# Minibinder design against a SpoVT-AbrB domain-containing protein

The target was a SpoVT-AbrB domain-containing protein from Actinomycetes.

Target sequence: MTERPTPLFSPPTPQPPPPLTTIDATPKLDDTELLLSTGIVDHSGRAPARKLLHALDWRPGQATTARLRGHAITIGLDPDSPHRIDTRHQVLIPAGLRDLTGIRIGDTVVLLGAPQRQLLIVYPIRALTALLAEPTDRITGLSGSGP

Starting binder: MSLEEQFDELSKEYSPAKAMVILGMAPQLAGGKNLQPFWLLMKKIGEENGIPVVDPEFEHENKSKEEADRLAAEALRRLFRERRRR

Structure prediction before any mutation:
């Protein structure tokens, strides 16, 4: 019973569970499928992510929330968030997080999608020095825990 | 050195996924342009390593493989020099 989808926690829609339930204390990169893309942040703070969203099975109208994880931004589904994936399949990088991570309008960011974890991770160029300094088998944003 | 060789060098120190993220920042380090030939090569490397690259910026003018390799080499030489002080 508990391992089977229930109407309360696994609704009949193909919607994945909230990202809070998918964040583990010790995730391993080698155990998850990953997809990579880039996007240019537009004047509204959105980055195009069409093929990544398709791979994540995230659809326009679903709500997303963003969190700072180290020097990168993790984006997950959150029904309580006011921010929606638009019909252009773009994801919002909130202004506060852009300020903290140094993302400016017109910047290119690297995007990493992790379908099994239902996460999209945004890497600004500023994250590069942190990536180089971290242990070789870790990538910021996929660990589920951040500074 | 080719983009594939640069990926192999990064993979000696970093996981394949981390190497791809680091390498994916090379265009921004080298001038901020999203070069289609660079990303076609990244796509090939990603397929070979189980990390598909989906490129929303592939509409850039098609340049040469040599230009893509040069961009990656320039960016990674800078990064490798700062990280290879051991």
């Amino acid at each position: 019973m508990t391992e089977r989808p229930t109407p309360l926690f696994s609704p009949p829609t193909p919607q994945p569970p909230p990202p809070l339930t998918t964040i583990d204390a010790t995730p391993k990169l080698d155990d998850t499928e990953l997809l990579l893309s880039t996007g240019i942040v537009d004047h509204s703070g959105r980055a195009p992510a069409r093929k990544l969203l398709h791979a994540l099975d995230w659809r326009p109208g679903q709500a997303t929330t963003a969190r700072l994880r180290g020097h990168a931004i993790t984006i997950g589904l959150d029904p309580d968030s006011p921010h929606r994936i638009d019909t252009r399949h773009q994801v919002l990088i909130p202004a506060g997080l852009r300020d903290l991570t140094g993302i400016r309008i017109g910047d290119t960011v690297v995007l990493l999608g992790a379908p099994q974890r239902q996460l999209l991770i945004v890497y600004p160029i500023r994250a590069l020095t942190a990536l180089l300094a971290e242990p070789t088998d870790r990538i910021t944003g996929l660990s589920g825990s951040g500074p | 050195m080719s983009l594939e060789e640069q990926f192999d060098e990064l993979s000696k120190e970093y996981s394949p996924a981390k190497a791809m993220v680091i390498l994916g920042m090379a265009p921004q380090l080298a001038g901020g342009k999203n070069l289609q030939p660079f990303w076609l090569l990244m796509k090939k490397i990603g397929e070979e390593n189980g990390i598909p690259v989906v490129d929303p910026e592939f509409e850039h003018e098609n340049k040469s493989k040599e230009e893509a390799d040069r961009l990656a080499a320039e960016a990674l030489r800078r990064l490798f020099r700062e990280r290879r002080r051991r």

All structures and outcomes here were predicted by modelling, and none was checked by experiment.

## Tyrosine 14 to valine, glutamate 57 to lysine

In the binder's loops, Tyr14 lay against target Leu132 and hydrogen-bonded to its backbone, while Glu57 grazed target Thr38, Gly39, Ile40 and Pro48. The mutant came out far behind the starting design in the prediction. It could not be placed reliably on the target, so neither mutation could be singled out.

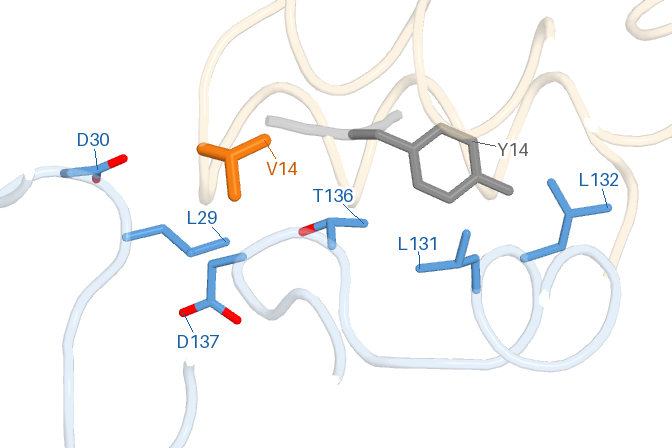
Tyrosine 14 to valine, overlaid on the earlier pose near target Leu131, Leu132 and Thr136, with the old side chain gray, the new one orange and target residues blue. In every panel, a dashed line is a polar contact in that particular model; the text counts only contacts that most of the models share.

## Isoleucine 22 to tyrosine

Ile22, in the binder's second helix, rested on target Leu128. The prediction put this mutant far behind the starting design. No dependable binding pose emerged, possibly because a large ring with a polar tip fitted poorly against the target's leucine-rich helix.

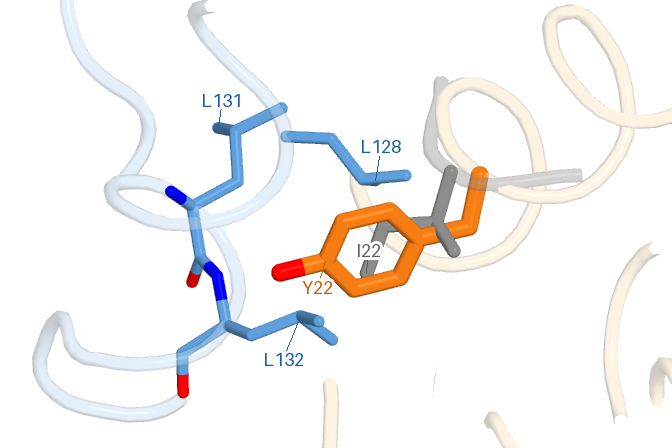
Isoleucine 22 to tyrosine, overlaid on the earlier pose beside target Leu128, Leu131 and Leu132.

## Methionine 25 to leucine, leucine 41 to arginine

Met25, in the binder's second helix, touched target Tyr123, Ile125 and Leu128; Leu41, in the third, had no lasting target contact. This mutant came out ahead in the prediction and became the current lead, carrying both mutations forward.

Leu25 sat against target Val110, Tyr123, Pro124 and Leu128, and binder Ile22 now also reached target Leu131 and Leu132, although binder Ser15 and Lys18 lost hydrogen bonds to target Thr136 and Pro135. A branched, less flexible side chain may have suited this hydrophobic patch. Arg41 stayed off the target, but an indirect contribution could not be excluded.

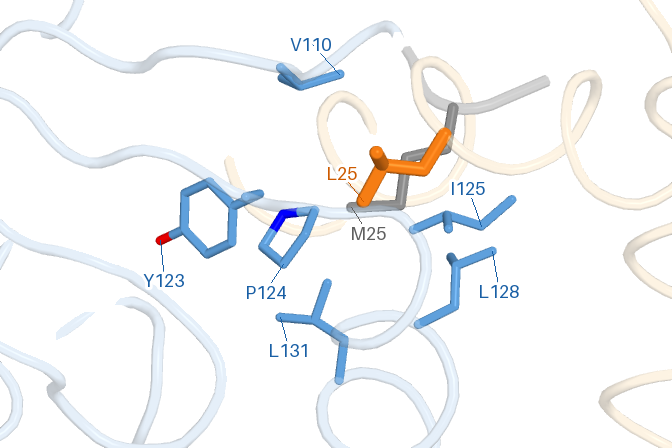
Methionine 25 to leucine among target Val110, Tyr123, Pro124 and Leu128.

## Methionine 20 to leucine, methionine 42 to alanine

Binder Met20, in the second helix, brushed target Leu36, and Met42, in the third, made no consistent target contact. In the prediction, the mutant fell behind the current lead. Leu20 still only brushed Leu36 and Ala42 stayed clear, so the contacts offered no explanation.

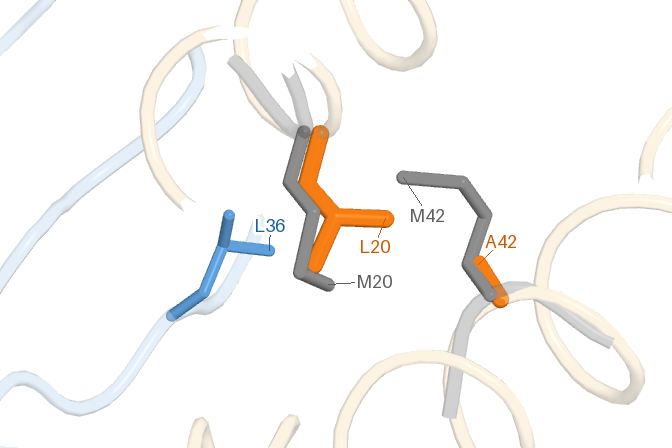
Methionine 20 to leucine and methionine 42 to alanine near target Leu36.

## Valine 21 to alanine, glutamate 57 to lysine

Val21, in the binder's second helix, nestled against target Val110, Leu112 and Tyr123, and binder Glu57 touched target Pro48. The pair came out behind the current lead in the prediction. Ala21 kept only Tyr123, while Lys57 still met Pro48. Reduced hydrophobic packing was a plausible cause, though the charge reversal could also have mattered.

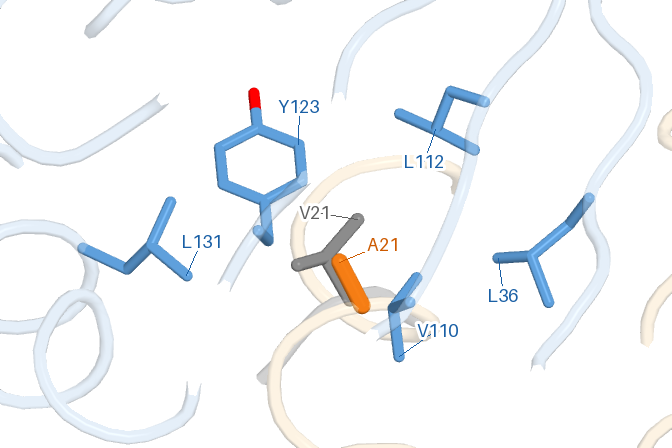
Valine 21 to alanine beside target Val110, Leu112 and Tyr123.

## Isoleucine 22 to leucine

Binder Ile22 lay along target Leu128, Leu131 and Leu132. The prediction placed the mutant about level with the current lead, which was kept. Leu22 gave up Leu128 but held the other leucines, and binder Leu25 gained target Ile125. Unlike tyrosine, a similarly sized aliphatic residue appeared to fit.

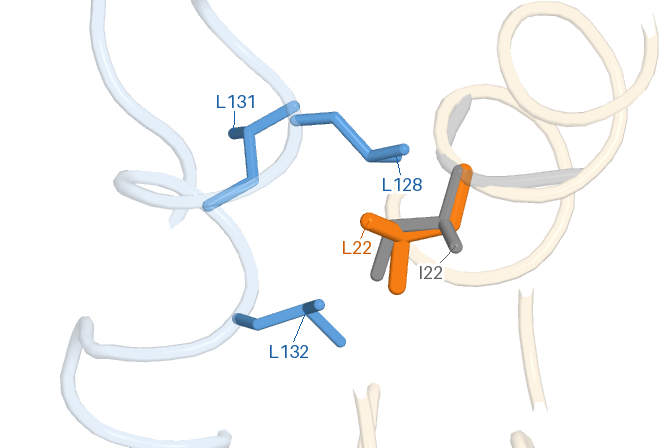
Isoleucine 22 to leucine against target Leu128, Leu131 and Leu132.

## Glutamate 13 to lysine, serine 15 to alanine

Glu13, in the binder's first helix, skimmed target Pro135 and Thr136; Ser15, in the following loop, had no stable contact. The mutant came out roughly even with the current lead in the prediction and was not adopted. Lys13 only grazed target Thr136, and Ala15 target Asp30, suggesting that both positions were peripheral.

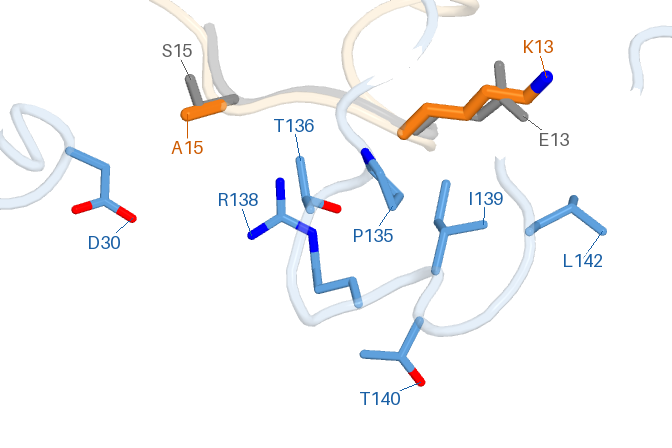
Glutamate 13 to lysine and serine 15 to alanine near target Asp30, Pro135 and Thr136.

## Alanine 17 to isoleucine, phenylalanine 80 to isoleucine

Ala17, in the binder's second helix, just reached target Leu34, and Phe80, in the fourth, leaned on target Leu132. Predicted to be about level, the mutant did not replace the current lead. Ile17 packed against target Leu29, Leu34 and Leu112, but Ile80 lost touch with the target. The gain and loss may have cancelled.

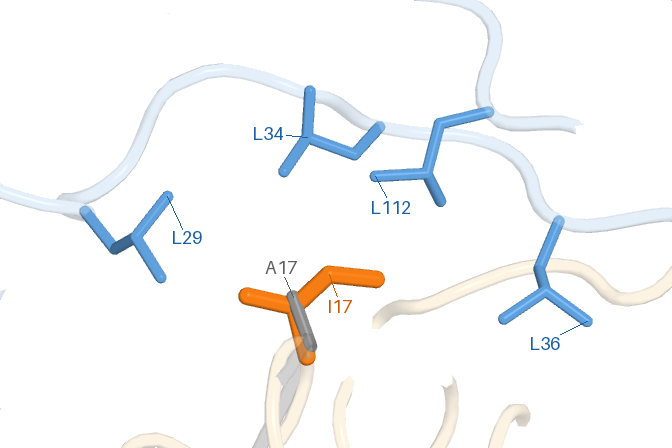
Alanine 17 to isoleucine beside target Leu29, Leu34 and Leu112.

## Valine 21 to methionine, asparagine 34 to tyrosine

Binder Val21 contacted target Val110, Leu112 and Tyr123, while Asn34, in a binder loop, grazed target Thr38. This mutant ended up behind the current lead in the prediction. Met21 lost Val110 but extended to target Leu131 and Ile139, and Tyr34 made no lasting contact. Together with the alanine mutant, this hinted that valine's compact shape mattered, though neither mutation at position 21 was made alone.

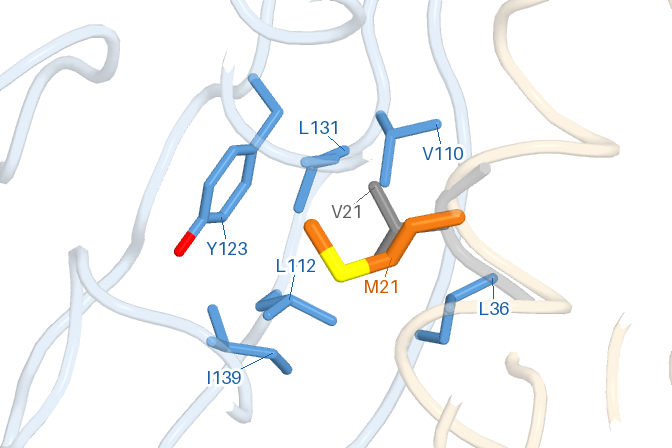
Valine 21 to methionine among target Val110, Leu112, Tyr123, Leu131 and Ile139.

## Leucine 29 to valine

Leu29, in the binder's second helix, touched target Ile125. The prediction showed little difference, and the current lead stayed. Val29 preserved that contact, so a shorter hydrophobic side chain seemed sufficient.

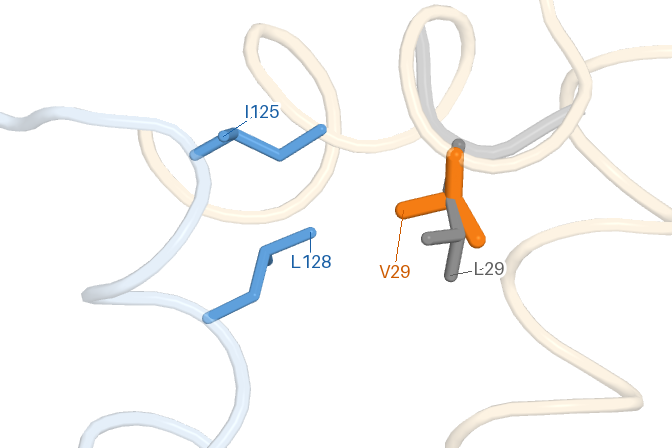
Leucine 29 to valine near target Ile125 and Leu128.

## Isoleucine 51 to alanine

Ile51, in a binder loop, made only glancing contact with target Leu34, Leu35 and Leu36. The mutant came out far behind the current lead in the prediction. Ala51 no longer held contact with the target, binder Val54 lost its backbone hydrogen bond to target Ser37, and binder Val21 lost target Leu112. Isoleucine's bulk may have braced the loop that ran along the target's strand.

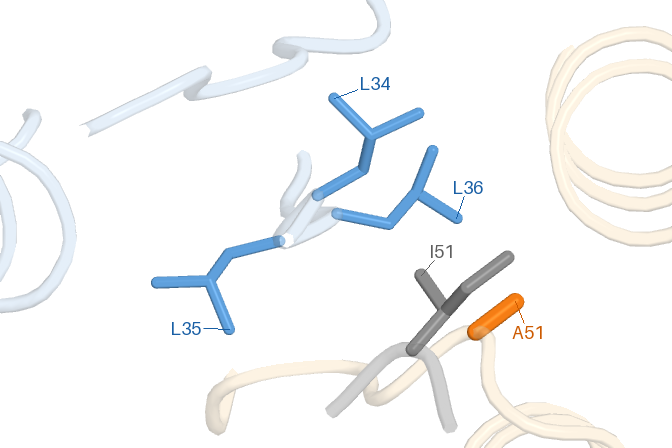
Isoleucine 51 to alanine beside target Leu34, Leu35 and Leu36.

## Valine 21 to glutamine, aspartate 55 to glycine

Binder Val21 sat on target Val110, Leu112 and Tyr123, and Asp55, in a binder loop, lay against target Lys51. The prediction left this mutant far behind the current lead. Its position on the target was uncertain. Burying a polar amide among hydrophobic residues could have been costly, as could loosening the loop with glycine.

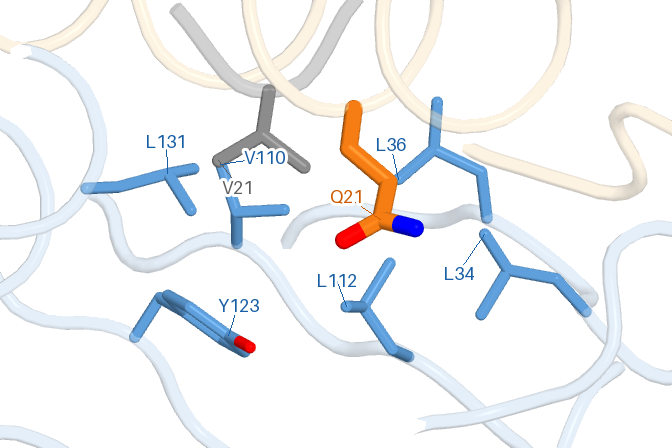
Valine 21 to glutamine, overlaid on the earlier pose near target Val110, Leu112 and Tyr123.

## Phenylalanine 80 to arginine, arginine 83 to glutamine

Phe80 and Arg83, in the binder's fourth helix, both rested on target Leu132, and Arg83 also hydrogen-bonded to its backbone. The mutant came out about level in the prediction, leaving the current lead in place. Gln83 kept the hydrogen bond, while Arg80 only brushed Leu132. Packing from these positions seemed dispensable, though new hydrogen bonds from binder Asp55 to target Ser37 and Lys51 may have compensated.

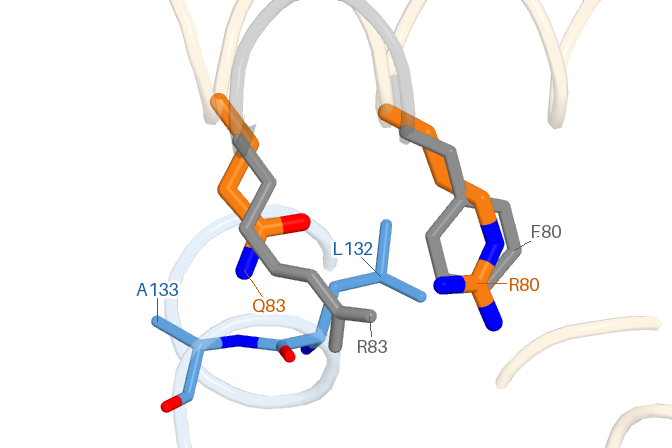
Arginine 83 to glutamine and phenylalanine 80 to arginine near target Leu132 and Ala133.

## Tyrosine 14 to methionine

Binder Tyr14 touched target Leu132 and Pro135 and hydrogen-bonded to the Leu132 backbone. In the prediction this mutant came out ahead, and it became the current lead.

Met14 itself made no persistent target contact. Elsewhere, binder Val21 traded target Leu112 for Leu131, binder Leu25 gained target Ile125, and binder Met42 met target Leu36 as binder Trp39 left Leu36 and Thr38. Replacing the ring may have let the helices settle differently. The earlier mutant containing Val14 suggested that not every replacement would do, although it also carried Lys57.

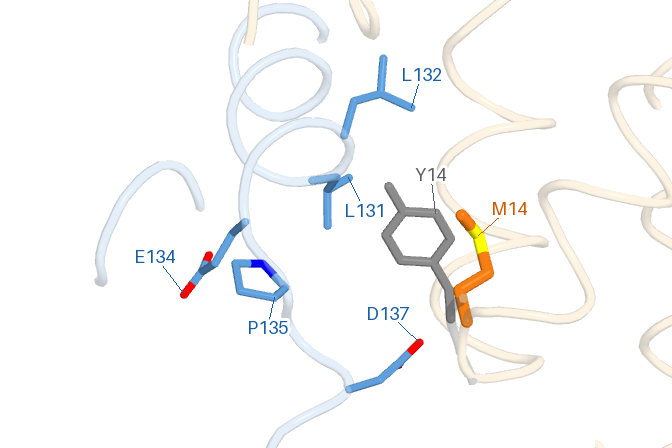
Tyrosine 14 to methionine near target Leu131, Leu132 and Pro135.

## Glutamate 82 to arginine

Glu82, in the binder's fourth helix, hydrogen-bonded to target Thr129. The mutant ran about even with the current lead in the prediction and was not carried forward. Arg82 only grazed target Thr129 and Leu132, suggesting that the hydrogen bond was not essential.

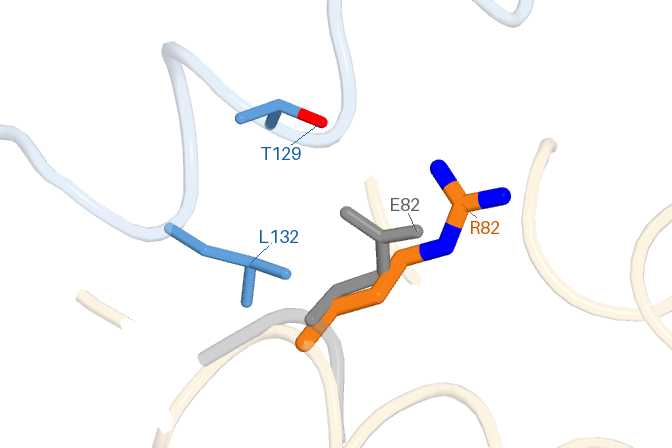
Glutamate 82 to arginine beside target Thr129 and Leu132.

## Methionine 14 to phenylalanine, lysine 43 to arginine

Neither binder Met14 nor Lys43, in the third helix, held a lasting target contact. The prediction put the mutant behind the current lead, which was retained. Phe14 packed on target Leu132, while Arg43 stayed off the target. Binder Trp39 regained its contacts, and binder Val21 and Met42 lost target Leu131 and Leu36, respectively. This partial return to the Tyr14 arrangement suggested that a ring here was less favorable, though Arg43's effect was not separated.

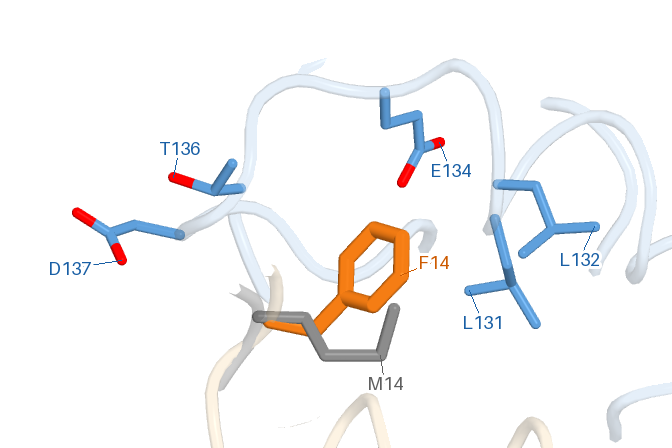
Methionine 14 to phenylalanine near target Leu131 and Leu132.

## The best design

The best design combined tyrosine 14 to methionine, methionine 25 to leucine and leucine 41 to arginine. It came out far ahead of the starting design in the prediction, with a confidently modelled interface.

Final binder: MSLEEQFDELSKEMSPAKAMVILGLAPQLAGGKNLQPFWLRMKKIGEENGIPVVDPEFEHENKSKEEADRLAAEALRRLFRERRRR

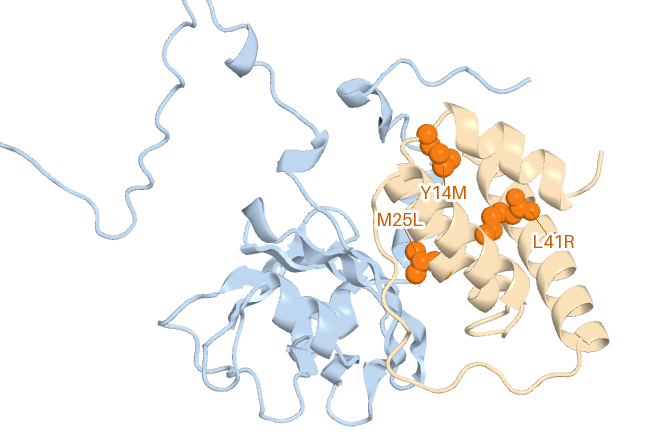
The final complex, with the target pale blue, the binder pale orange and the side chains that differed from the start as orange spheres.

## What the target wanted from a binder

The predictions favored aliphatic side chains along the binder's second helix, facing target Val110, Tyr123, Ile125, Leu128 and Leu131. The preferred set was valine at 21, isoleucine or leucine at 22, leucine at 25, and leucine or valine at 29. Binder Lys18 added hydrogen bonds to the backbone of target Leu131 and Glu134, and binder Leu79 covered target Leu128 and Leu132.

At a second patch, binder Pro52 and Val54 paired backbone to backbone with target Leu36, and binder Phe58 lay across target Thr38 to Ile40. The predictions favored keeping the bulk of binder Ile51 beside this pairing, and methionine over an aromatic ring at binder position 14.

They weighed most clearly against tyrosine at binder position 22 and alanine at 51. Smaller, longer or polar residues at 21 also looked unfavorable, though only in paired mutations. Binder positions 13, 15, 80, 82 and 83 tolerated the changes tried, and extra contacts alone did not guarantee better predicted binding.